User: What chemical problem does this site on the BLUF domain protein from Brevundimonas subvibrioides pose?

Model: Its helices and loops mix hydrophobic side chains with charged ones, so a binder must cover greasy patches without stranding polar groups. The structures and binding effects here are presumably reasonable guesses from a predictive model, not measurements.

User: Here is the target: MSAANLEQLVYVSTSAVPLRSIMDVSDILEESARHNPANNITGALAFTQTRFVQLLEGSAGSIDVLLLRLMIDPRHADLVVIDRIPVETRSFPDWHMISPLFTPSGQARLDVLVANEMLPIEAFRLLLLEMIAEQALPAIAPRRRRRT

And the starting minibinder, which has no reliably predicted pose: MVLLAEAIKEILEDEDEDLYSLERAVMEIFQEVNEAENNSDNEELVEKIREVFKEARKEYAKKRRENPDDDEEELMKVLVKLLKEIVALLEKAQ

What does M27H do to the binder?

Model: Predicted binding is greatly improved, and this variant becomes the parent, the best design so far. H27, on the binder's second helix, lies against target I22, S99 and L101 and hydrogen-bonds to that serine's backbone. Its ring offers both a packing face and polar nitrogens, which may fix the orientation.

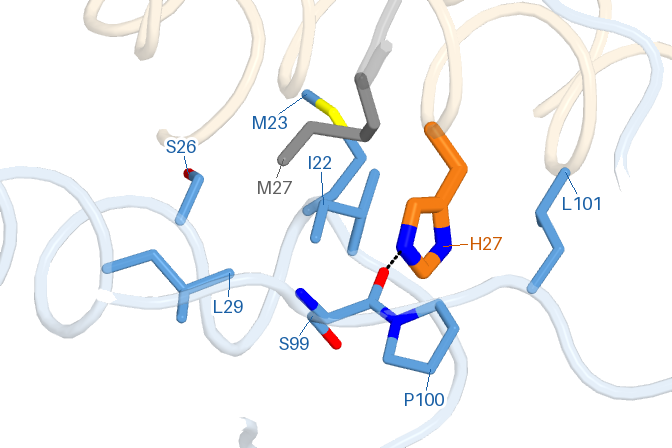
M27H near target I22, S99 and L101, with the old side chain gray, the new one orange and target residues blue. The close-ups each come from a single predicted structure, whose polar contacts are dashed; a bond that most other predictions lack is treated as absent in the text.

User: What about V26I, next door?

Model: Predicted binding is unchanged, so the parent stays. Either side chain only grazes target I22 and M23, so the extra carbon seems to add little. New contacts elsewhere, with target A139 and I140, bring no clear benefit.

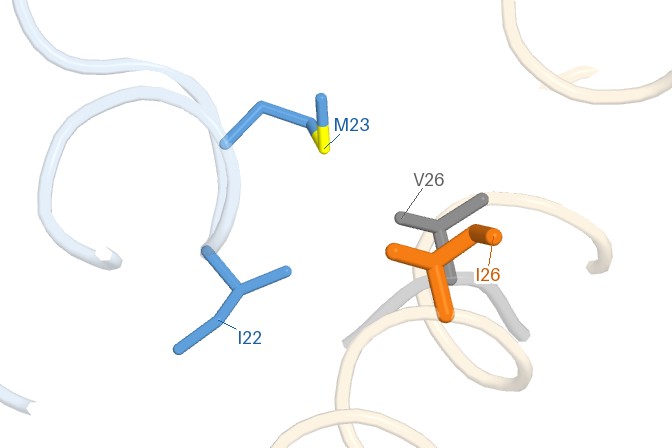
V26I beside target I22 and M23.

User: And H27S?

Model: It is predicted to bind more weakly, so histidine stays. Serine still touches target I22 but loses target L101 and the hydrogen bond to target S99. It is probably too short to span them.

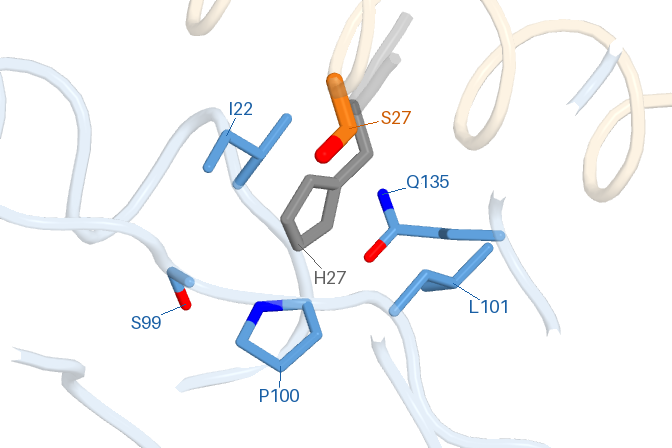
H27S with target I22, S99 and L101.

User: How does E17T+R24M+E32Y fare?

Model: Predicted affinity is about the same, and the parent is retained. Binder positions 17, in a loop, and 32 make no lasting target contact before or after. M24 rests on target L101 as R24 did, suggesting that this contact relies on the side chain's carbons more than its charge.

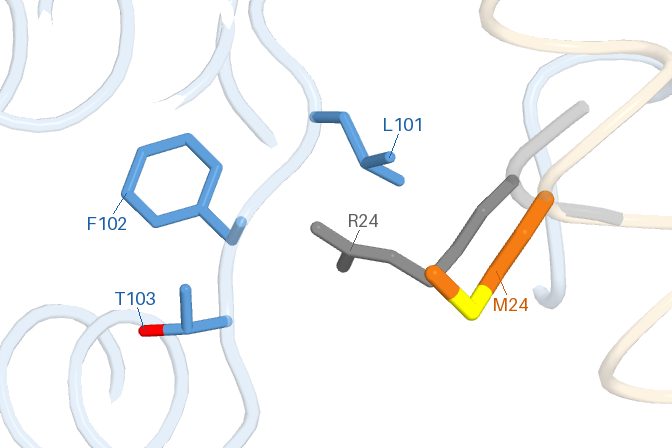
R24M near target L101, F102 and T103.

User: What does adding a hydroxyl with F30Y do?

Model: Computed binding holds level, so phenylalanine stays. Both rings, on the second helix, sit against target I22, S26 and L29. Tyrosine gains a hydrogen bond to the backbone of target S26 but loses contact with target E30, perhaps an even trade.

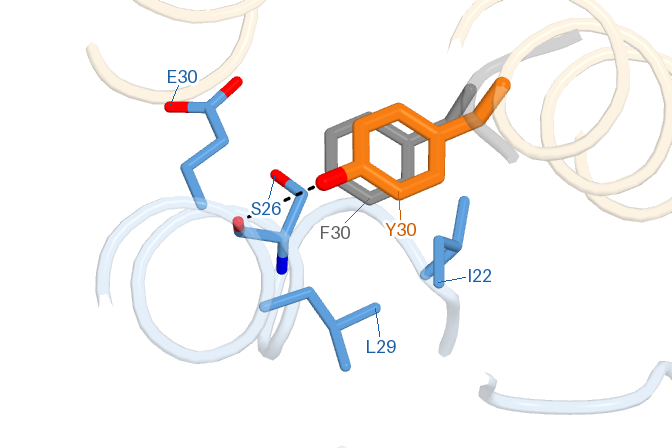
F30Y among target I22, S26, L29 and E30.

User: And L3N+H27I?

Model: Predicted binding is reduced, and the pair is dropped. The pose becomes uncertain. Binder L3 had no stable target contact, while isoleucine cannot supply histidine's hydrogen bond to target S99. That makes H27I the likelier cause, though L3N could disturb the first helix.

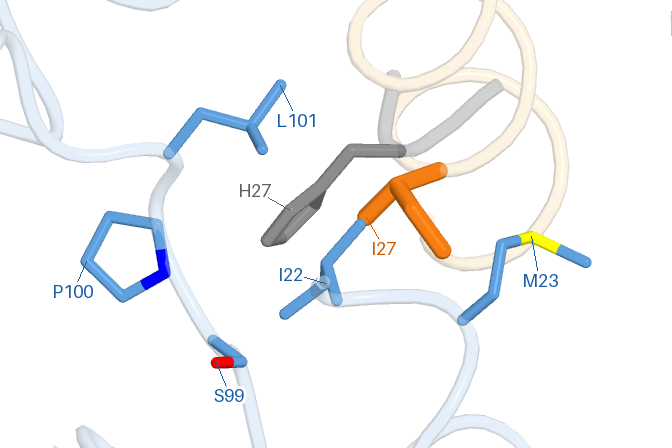
H27I with target I22, S99 and L101.

User: What happens with R57L, on the third helix?

Model: Computed binding goes down sharply, so arginine stays. R57 lay along target M23, S26 and D27, hydrogen-bonding to that serine and forming a salt bridge with target E30. Leucine leaves no dependable pose, presumably because this acidic patch needs a long, positively charged partner.

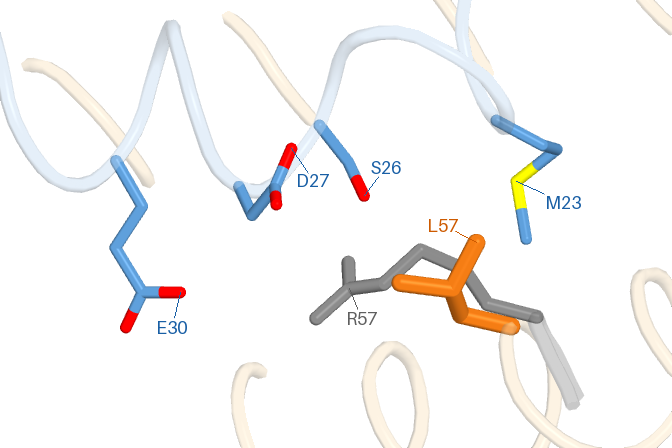
R57L facing target M23, S26, D27 and E30.

User: How about N34M+Y60L+R64Q?

Model: The predicted effect is neutral, and the parent stands. Binder positions 34 and 60 lose hydrogen bonds to target L29 and S21, respectively, and position 64 loses its salt bridge to target D24. The binder shifts, however: L60 packs against target R20 and M23, and binder E23 now hydrogen-bonds to target S21, which may compensate.

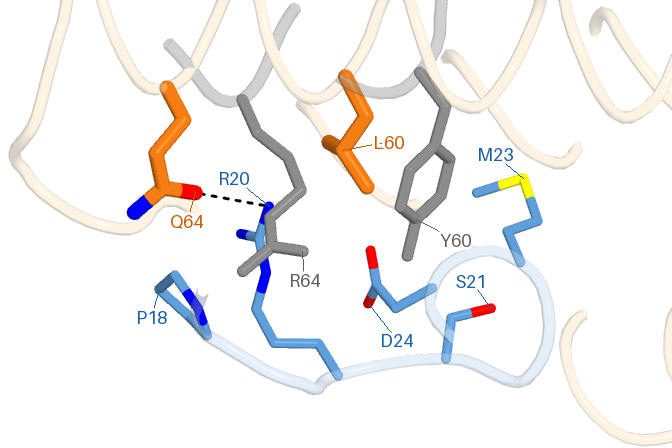
Y60L+R64Q near target R20, S21, M23 and D24.

User: And N34L+K54R?

Model: Predicted affinity is higher, and both changes enter the parent. On the second helix, L34 swaps asparagine's backbone hydrogen bond for hydrophobic packing on target L29. On the third, R54 forms a salt bridge with target E30, where lysine had no steady contact, though it also approaches the positive target R34. Either change could be responsible.

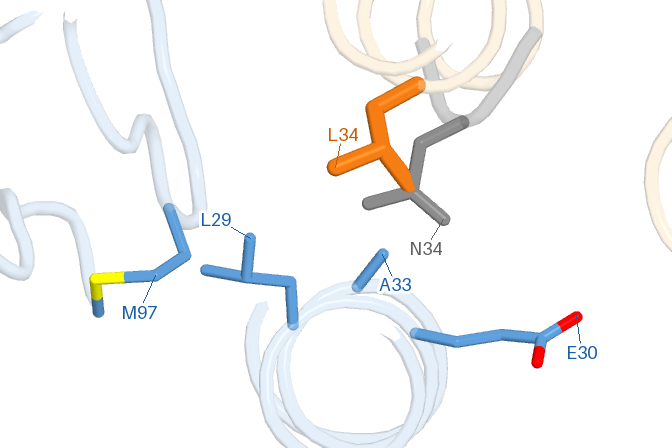
N34L beside target L29, E30 and A33.

User: What do three tyrosines, H27Y+F30Y+R57Y, do?

Model: This variant is predicted to bind far more weakly and is discarded. No reliable pose remains. F30Y alone was tolerated earlier, so suspicion falls on the others: tyrosine may be too bulky for histidine's place by target S99, and it cannot reproduce arginine's salt bridge with target E30.

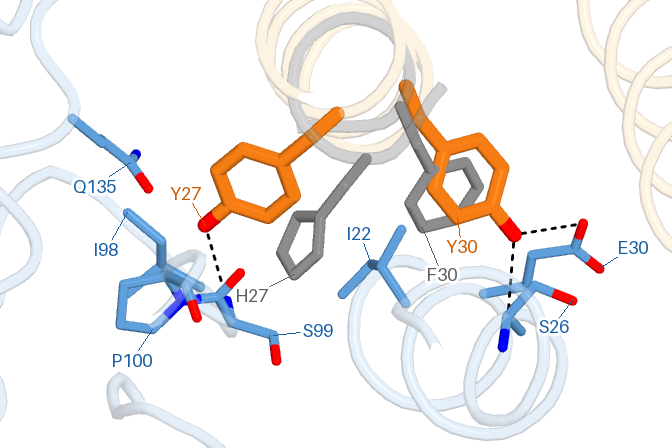
H27Y+F30Y near target I22, S26, E30 and S99.

User: And R54L+R57F?

Model: The predicted effect is strongly negative, so both arginines stay. L54 still touches target E30, and F57 touches target M23 and S26, but both salt bridges to target E30 vanish. The binder shifts, and its E23 loses a salt bridge with target R20. Packing alone seems a poor substitute for charge pairing here.

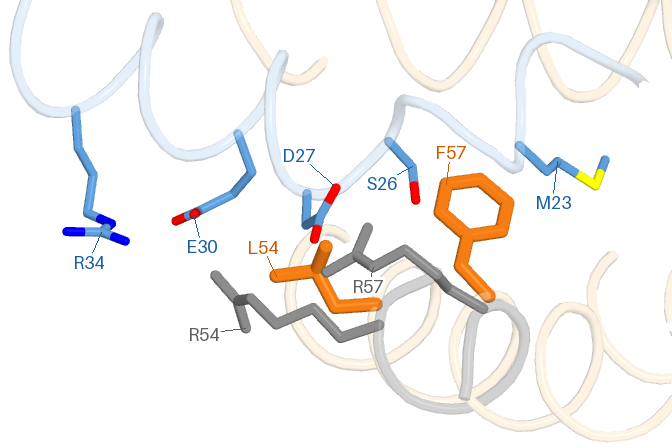
R54L+R57F with target M23, S26, D27 and E30.

User: Does shortening a side chain with Q31N matter?

Model: Computed binding goes up, and N31 joins the parent. This second-helix residue gives up packing on target I98, keeps its hydrogen bond to the backbone of target S99 and adds one to target Q135. The shorter amide apparently sits well between these partners. Binder N38 also gains a hydrogen bond, to the backbone of target D94.

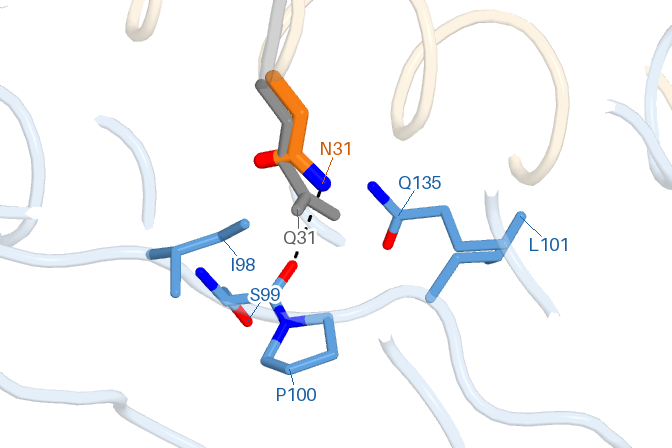
Q31N among target I98, S99 and Q135.

User: What about reversing a charge with E35K?

Model: Predicted affinity hardly moves, so the change is not kept. Glutamate had no persistent contact, whereas lysine leans on target W95. That contact may be too exposed to contribute much.

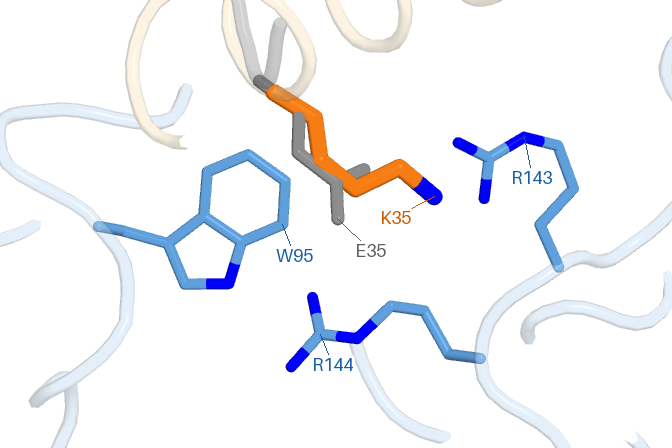
E35K near target W95, R143 and R144.

User: And E10K+F30L?

Model: Predicted affinity is lower, leaving the parent as it was. K10, on the first helix, merely brushes target P142. L30 keeps target I22 and S26 but no longer reaches target L29, and binder N31 loses its bond to target Q135. The smaller side chain may underfill this spot, although the pair does not isolate it.

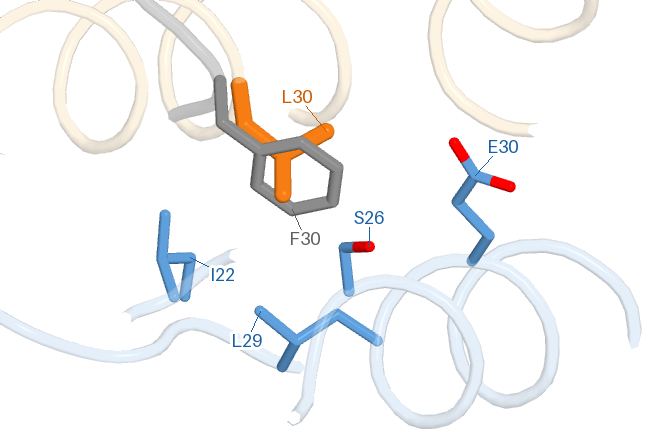
F30L with target I22, S26 and L29.

User: How does E17P+N38Q+R50L do?

Model: It is predicted to bind more tightly and becomes the parent. Q38, on the second helix, hydrogen-bonds to the backbone of target H96 instead of target D94. L50, on the third, still packs against target E30, losing a salt bridge but also a likely repulsion from target R34. P17 has no regular target contact but might stiffen its loop. Binder L34 also gains contact with target L29 and A33. The credit cannot be divided among the changes.

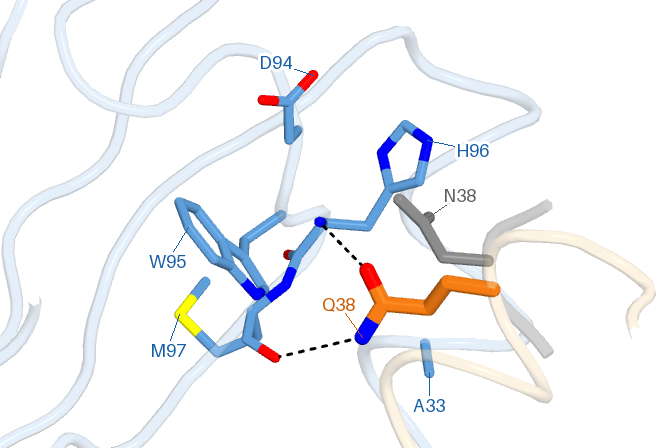
N38Q near target D94, W95 and H96.

User: And I11F?

Model: Computed binding is essentially unchanged, so isoleucine stays. Phenylalanine reaches from the first helix to target I140, which isoleucine did not steadily touch. Binder N31 meanwhile loses its hydrogen bond to target Q135, possibly cancelling the gain.

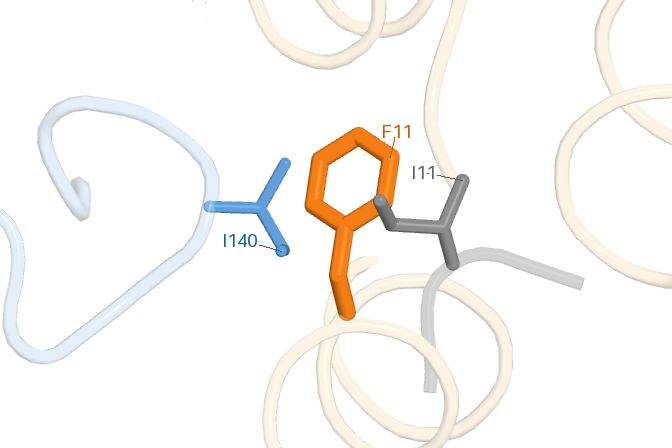
I11F beside target I140.

User: Which design comes out best overall?

Model: The one carrying E17P+M27H+Q31N+N34L+N38Q+R50L+K54R. Its predicted binding is far better than at the start, and its interface is modelled with confidence.

Its sequence is: MVLLAEAIKEILEDEDPDLYSLERAVHEIFNEVLEAEQNSDNEELVEKILEVFREARKEYAKKRRENPDDDEEELMKVLVKLLKEIVALLEKAQ

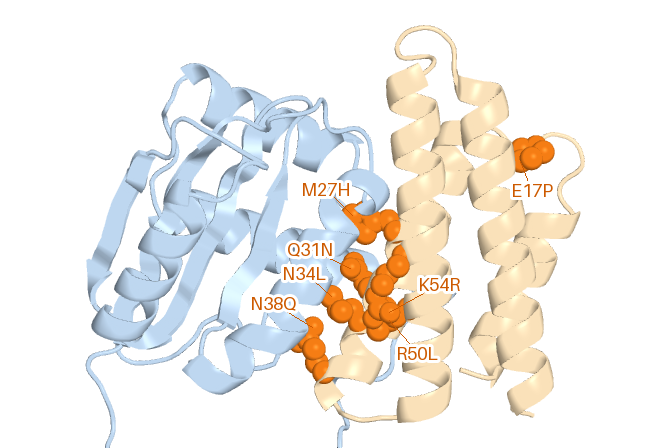
The whole final complex, with the target pale blue, the binder pale orange and side chains that differ from the start as orange spheres.

User: So what does this target want from a binder?

Model: The predictions favor an interface carried mainly by the binder's second and third helices. On the second, they favor histidine at 27, combining packing on target I22 and L101 with a hydrogen bond to the backbone of target S99. A short amide at 31 links that same backbone with target Q135, and an aromatic ring at 30 covers target I22, S26 and L29. L34 and Q38 extend this face, though each arrived with other changes.

On the third helix, they favor arginine at 57 and, less certainly, at 54. In the final model these pair with target D27 and E30, respectively, while binder F53, Y60, L79 and L82 cluster around target M23.

The predictions argue against replacing H27, putting an uncharged side chain at 57 and, more tentatively, shrinking F30. Added contacts at the margins, as from binder positions 11 and 35, bring no clear predicted gain.